# Fitting a minibinder to a MarR family regulator

The binder covers a broad, mostly helical surface of a MarR family transcriptional regulator from Eubacteriales, where methionines, leucines and aromatic rings lie among charged and polar side chains.

Target sequence: MNNISKDKSKELLSAISKINKLAHNGFRKNNMSHREFMFLKAINYLKNNDDAKECPFKGVKASDLSKFLMVTKPAISKVINILEEKGFVIRIADNSDRRVVYINMTKAGEDILEKETEKFQEFTHRIVEKMGEEDTDEMIRLFKKMYDSIKEIEKEDSIKEEHEWEN

Starting minibinder, 85 residues: SILQRAIRFVKKFAKDNGLTDKQKDRILDNAYFVIFKFTSVTGNDELFDGESDEPKSLIEQIALTLVYLFSYAYLFAVKNGEEDD

Backbone model:
Amino acid sequence: MNNISKDKSKELLSAISKINKLAHNGFRKNNMSHREFMFLKAINYLKNNDDAKECPFKGVKASDLSKFLMVTKPAISKVINILEEKGFVIRIADNSDRRVVYINMTKAGEDILEKETEKFQEFTHRIVEKMGEEDTDEMIRLFKKMYDSIKEIEKEDSIKEEHEWEN
Amino acid sequence: SILQRAIRFVKKFAKDNGLTDKQKDRILDNAYFVIFKFTSVTGNDELFDGESDEPKSLIEQIALTLVYLFSYAYLFAVKNGEEDD
Repeated sequence: MNNISKDKSKELLSAISKINKLAHNGFRKNNMSHREFMFLKAINYLKNNDDAKECPFKGVKASDLSKFLMVTKPAISKVINILEEKGFVIRIADNSDRRVVYINMTKAGEDILEKETEKFQEFTHRIVEKMGEEDTDEMIRLFKKMYDSIKEIEKEDSIKEEHEWEN
Repeated sequence: SILQRAIRFVKKFAKDNGLTDKQKDRILDNAYFVIFKFTSVTGNDELFDGESDEPKSLIEQIALTLVYLFSYAYLFAVKNGEEDD
């Protein structure tokens, strides 16, 4: 790797890290952490997905949420406790099996999910306004080019692994 | 789904690079942020949907690209002092 590629890699990673911090910290200052937003969004998605479970609207099973998010049940309980304390969800135990817990969003939970969604949509819209249409289109093209480059690297690495195995 | 692919990537990335559980949680949060916020912008639950984890749409491709880049940028920051935060 020459010095120019090495310097550009450092500049790229630094720029991405700064953008990540801005997006992460700016949104956190409001009323909801990323994890809390994620849980509400996932609960909302799962309640609308009839293929997963056929329930008269009792809520989303904690086990299904755990499976969907690939997060342990203790980690689910931790975030659900926070959301419940804030009044955004409630827990309902199954009358026939106490090991089954349903999570249901309250009206306040639905309202905050919608509000936070609109805030992020507005934020992105303002970014596009500041960048302008032409620069936004170029950024989108460059992201796709980067994705294609990553895919090419992954393919090259898989081929190298196969050859090393056969040797 | 794209969500599950992103989570599998982050877990493997953390293991391969010897990250602590706290550091792994940090890049998991980045992946969650990207995936769930992107569905908020598009109004499209495509990133959660389906059994395929092949990213065919532009939004899926961009989302995975950002998950990869945020993970590598975080590792870079950790190796250079972590106090870049």

Every structure and binding outcome here is computed, and none has been measured. Each design mutates the parent sequence, meaning the best one so far, and is compared with it.

## Helix 4 and the loop before it

Q: Binder Pro55, in the loop before helix 4, rests against target Tyr147. Does Pro55Phe make this binder stickier to the target?

A: No, it is predicted to be far less sticky, and the mutation is dropped. Phe55 finds no stable partner. Binder Leu64 takes up Tyr147, while binder Phe33, Ser40 and Asp45 each lose a contact. Proline's rigid backbone may set the loop in a shape that helps seat the helices.

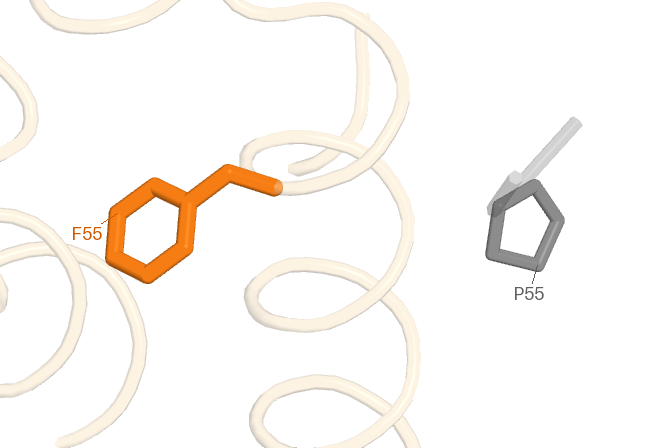
Pro55Phe, with the old binder laid onto the new pose, has the old side chain in gray and the new in orange, with no target residue (blue in close-ups) near enough to draw. Here and below, any dashes link polar atoms that lie close in one sampled model; the text goes by what most predictions agree on, which may be fewer bonds.

Q: Binder Ala73, on helix 4, sits against target Leu13, Ile16 and Ser17. What is the call on Ala73Gly: keep, cut, or indifferent?

A: Indifferent; predicted binding is flat, so alanine stays. Glycine only grazes the same residues, which suggests that the methyl group contributes little.

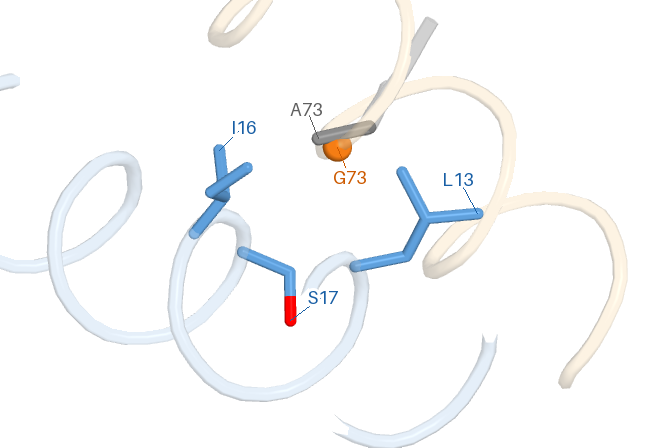
Ala73Gly is shown with target Leu13, Ile16 and Ser17.

Q: Binder Phe70, also on helix 4, touches target Ile16 and Asn20. How should Phe70Leu rank against the parent sequence?

A: Level with it in predicted binding, so Phe70 remains. Leucine holds Asn20 but loses Ile16, and binder Phe36 gains target Phe68. An aromatic ring appears unnecessary at position 70.

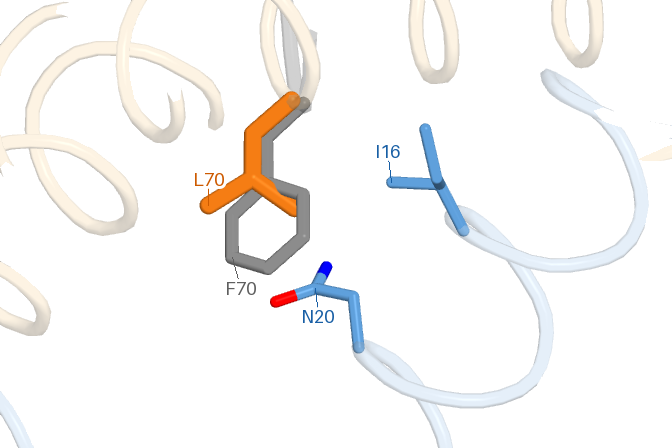
Phe70Leu is shown beside target Ile16 and Asn20.

## The target surface around Met38 and Met70

Q: Binder Phe36, on helix 2, lies among target Phe37, Met38, Lys41, Ala42 and Leu69. Would the binder bind better or worse after Phe36Asn?

A: Better, by prediction, and Phe36Asn enters the parent sequence. Asparagine still touches Phe37 and Met38. It also hydrogen bonds to the backbone of target His34, while its own backbone bonds to Lys41.

Helix 1 gains contacts too: binder Leu3 meets target Met38, binder Ile7 meets target Leu69, and binder Gln4 bonds to the backbone of target Phe68. The smaller side chain probably lets the surfaces settle closer while offering a hydrogen bond that the ring cannot make.

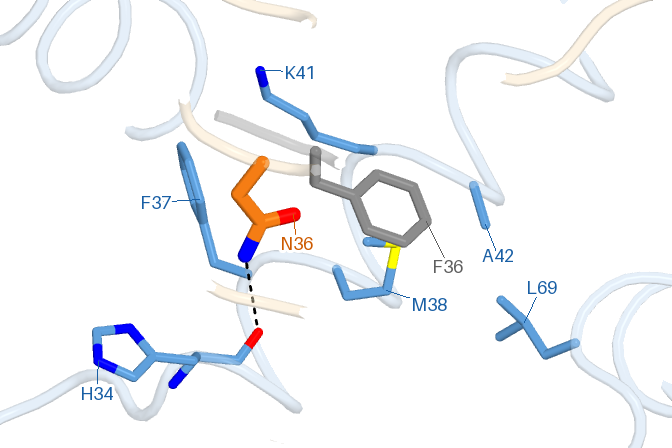
Phe36Asn is shown among target His34, Phe37, Met38, Lys41, Ala42 and Leu69.

Q: Binder Arg8, on helix 1, leans on target Met70. Would swapping the parent sequence for the Arg8Lys design improve binding?

A: No, it is a lateral change in the predictions, and arginine stays. Lysine touches Met70 as well, so either long, positively charged side chain seems to serve.

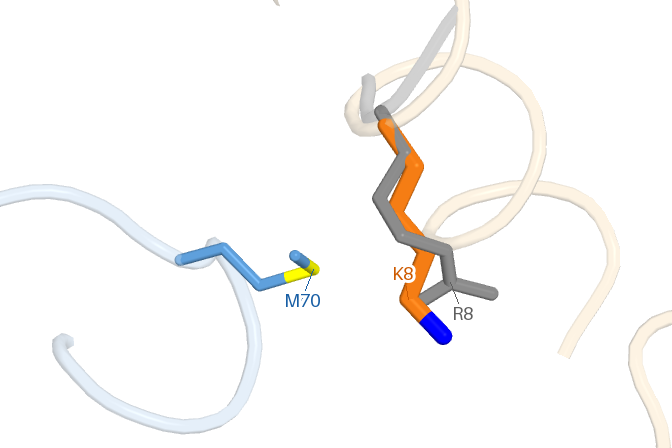
Arg8Lys is shown next to target Met70.

Q: Binder Asp29, on helix 2, forms a salt bridge with target Arg35. Is Asp29Tyr likely to make the binder stickier?

A: No, it is expected to be far less sticky, and Asp29 is retained. Tyrosine lies against target His24 and His34, but the salt bridge is gone. Binder Asp25 also loses its bridge to Arg35, and binder Tyr32 and Asn36 lose their contacts with His34. Replacing a small acid with a bulky ring probably unsettles this whole polar network.

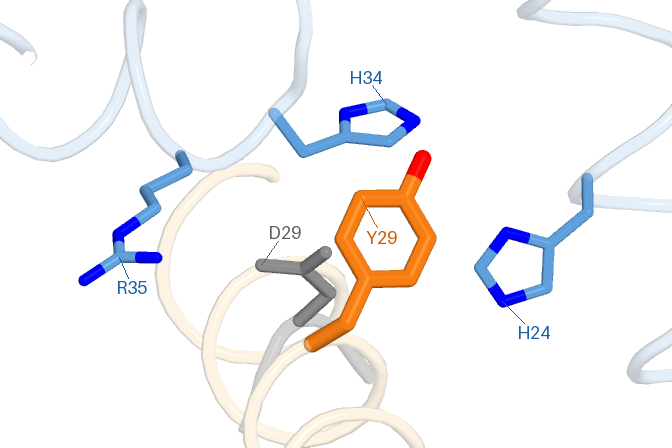
Asp29Tyr is shown with target His24, His34 and Arg35.

Q: Binder Asp49, on helix 3, hydrogen bonds to target Tyr45. Does Asp49Phe make this binder stickier to the target?

A: Yes, it is modelled as stickier, and Asp49Phe is carried forward. The ring nestles against target Met38, Lys41, Tyr45 and Phe68, while neighbouring binder Phe48 gives up Met38, Lys41 and Tyr45. Binder Glu46 now supplies a hydrogen bond to Tyr45, and binder Asn36 presses against Lys41. Position 49 may simply be a better place from which to cover this largely nonpolar patch.

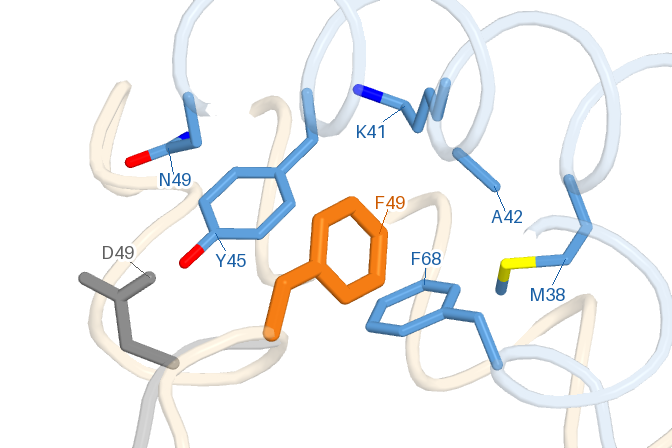
Asp49Phe is shown with target Met38, Lys41, Ala42, Tyr45, Asn49 and Phe68.

## Along the face of helix 4

Q: In the parent sequence, now Phe36Asn+Asp49Phe, binder Ala73 touches target Ile16 and Ser17. What is the call on Ala73Gly here: keep, cut, or indifferent?

A: Indifferent again; computed binding is flat, and alanine remains. Glycine brushes target Leu13, Ile16, Ser17 and Asn20, and binder Phe70 picks up target Ile19. Small adjustments nearby may make up for the missing methyl group.

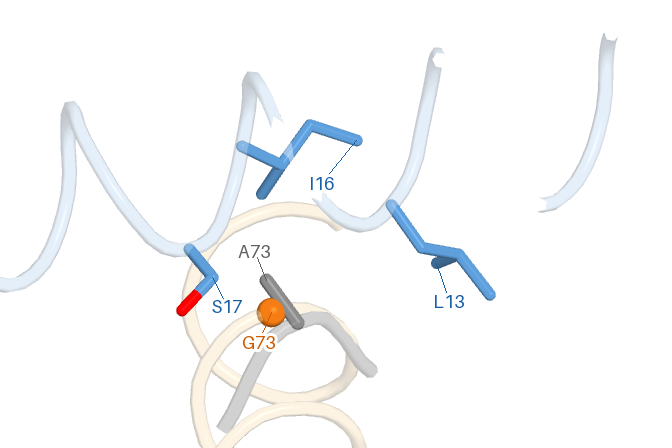
Ala73Gly is shown facing target Leu13, Ile16 and Ser17.

Q: Binder Leu58, early in helix 4, contacts target Ile140 and Lys144. How should Leu58Glu rank against the parent sequence?

A: Level in predicted binding, so it is not adopted. Glutamate touches the same residues, with no salt bridge to Lys144. Its carbon stem may provide the packing that this spot needs.

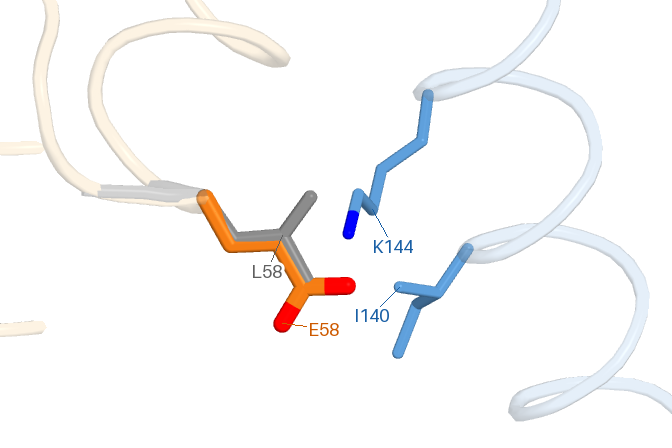
Leu58Glu is shown beside target Ile140 and Lys144.

Q: Binder Tyr68, on helix 4, rests on target Ile150. Would the binder bind better or worse after Tyr68His?

A: Neither; binding is expected to be similar, and tyrosine stays. Histidine keeps Ile150 and adds a hydrogen bond to target Glu154. That bond may gain little because water can satisfy both groups as well.

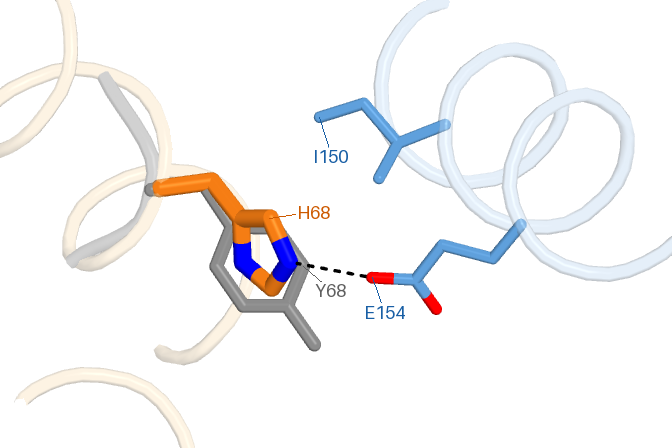
Tyr68His is shown with target Ile150 and Glu154.

## Helices 1 and 2 and the binder's tail

Q: Binder Phe38, on helix 2, has no lasting contact with the target. Would swapping the parent sequence for the Phe38Met design improve binding?

A: No, the prediction is a lateral change, and Phe38 stays. Methionine does not engage the target either, which likely explains the lack of effect.

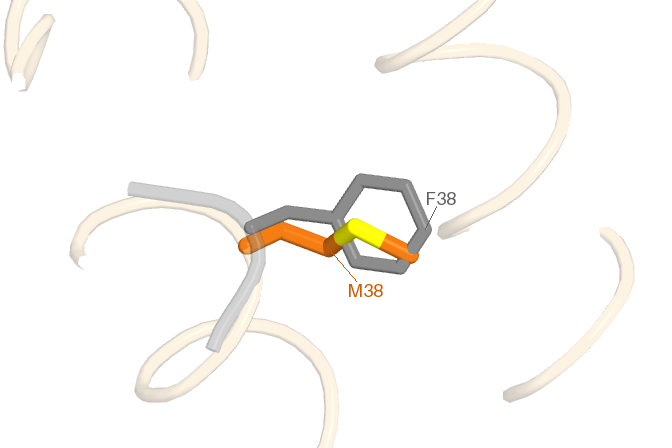
Phe38Met is shown with no target residue close enough to draw.

Q: Binder Gln4, on helix 1, touches target Met70 and hydrogen bonds to the backbone of target Phe68. Is Gln4Ile likely to make the binder stickier?

A: No, predicted binding is about unchanged, so glutamine remains. Isoleucine keeps Met70 but cannot make the hydrogen bond. Either that bond matters little or nonpolar packing makes up for it.

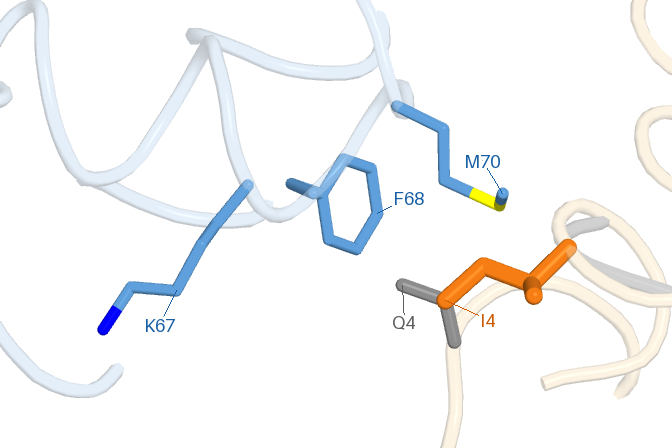
Gln4Ile is shown near target Lys67, Phe68 and Met70.

Q: Binder Glu82, in the C-terminal loop, has no regular partner on the target. Does Glu82Tyr make this binder stickier?

A: No, it is modelled as about equally sticky and is left out. Tyrosine finds no partner either, so the ring presumably has nothing to add here.

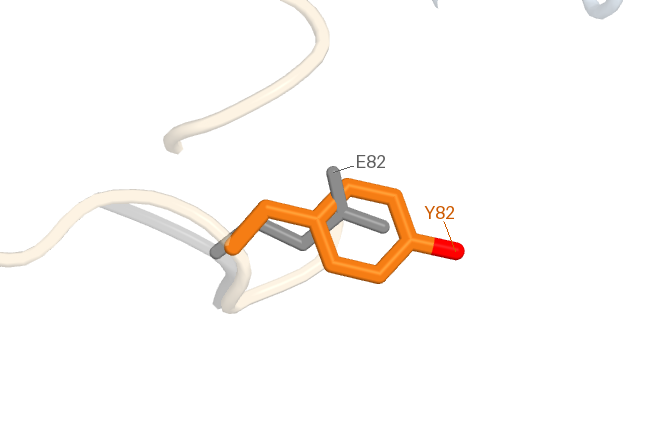
Glu82Tyr is shown with no target residue within drawing range.

Q: Binder Leu3, on helix 1, lies against target Met38 and Phe68. What is the call on Leu3Arg: keep, cut, or indifferent?

A: Cut; predicted binding worsens. Arginine keeps both contacts and adds a hydrogen bond to the Phe68 backbone, and binder Asp29 comes to touch target His34. However, binder Ile7 loses target Leu69, and binder Asp25 and Asp29 lose their salt bridges to target Arg35. Fitting a long, charged side chain into this nonpolar spot may shift the binder enough to break those pairings.

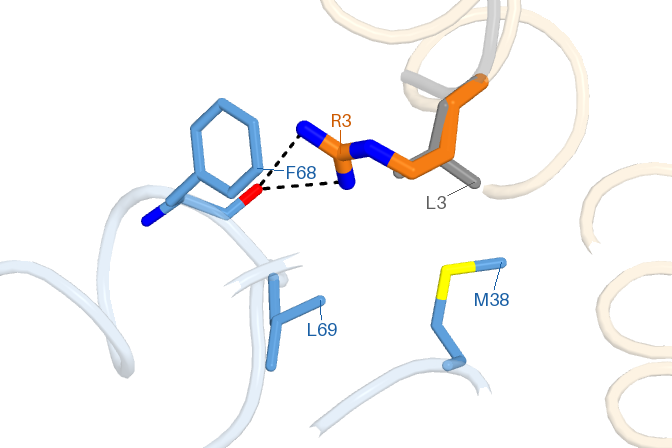
Leu3Arg is shown with target Met38, Phe68 and Leu69.

Q: Binder Lys37, on helix 2, lies against target Phe27 and Phe120. How should Lys37Leu rank against the parent sequence?

A: Above it in predicted binding, and Lys37Leu is kept. Leucine contacts Phe120, and binder Phe33 and Asn36 now reach that ring too, while binder Val41 leaves it. Binder Asn36 stops packing against target Lys41, and binder Phe76 gains target Ser14. Leucine probably suits these aromatic surroundings because it avoids the cost of partly burying a charge.

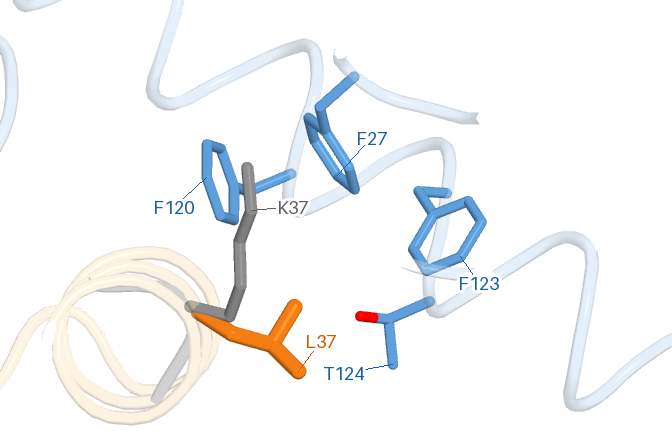
Lys37Leu is shown with target Phe27, Phe120, Phe123 and Thr124.

## The interface as a whole

The best design is Phe36Asn+Lys37Leu+Asp49Phe, which is predicted to bind far better than the start and has a confidently modelled interface.

Final sequence: SILQRAIRFVKKFAKDNGLTDKQKDRILDNAYFVINLFTSVTGNDELFFGESDEPKSLIEQIALTLVYLFSYAYLFAVKNGEEDD

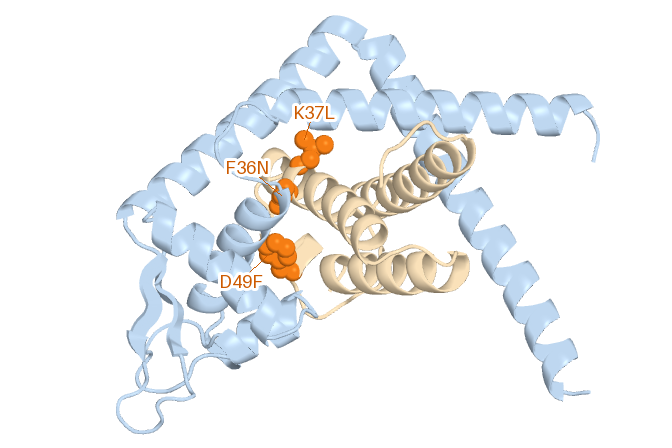
The final complex has the target in pale blue and the binder in pale orange, with side chains that differ from the start as orange spheres.

The predictions favor a binder that combines nonpolar cover with well-placed polar groups on helices 2 and 3. Phenylalanine at binder position 49 covers target Met38, Lys41, Tyr45 and Phe68, and leucine at 37 suits target Phe120. At binder position 36, a small amide that reaches the target His34 backbone is preferred to phenylalanine. Binder position 29 favors an acid, which joins binder Asp25 in pairing with target Arg35, and position 3 favors leucine over arginine.

Helix 4 adds a long, mostly nonpolar face against target Ile16, Phe143, Met146 and Ile150. The mutations tried at binder positions 58, 68, 70 and 73 leave predicted binding level, as do those at 4, 8, 38 and 82.

The predictions argue against a bulky ring in place of binder Pro55 or Asp29, and against arginine at binder position 3. Each costs contacts beyond the mutated residue, so they favor mutations that fit locally while preserving the wider interface, particularly the salt bridges to target Arg35.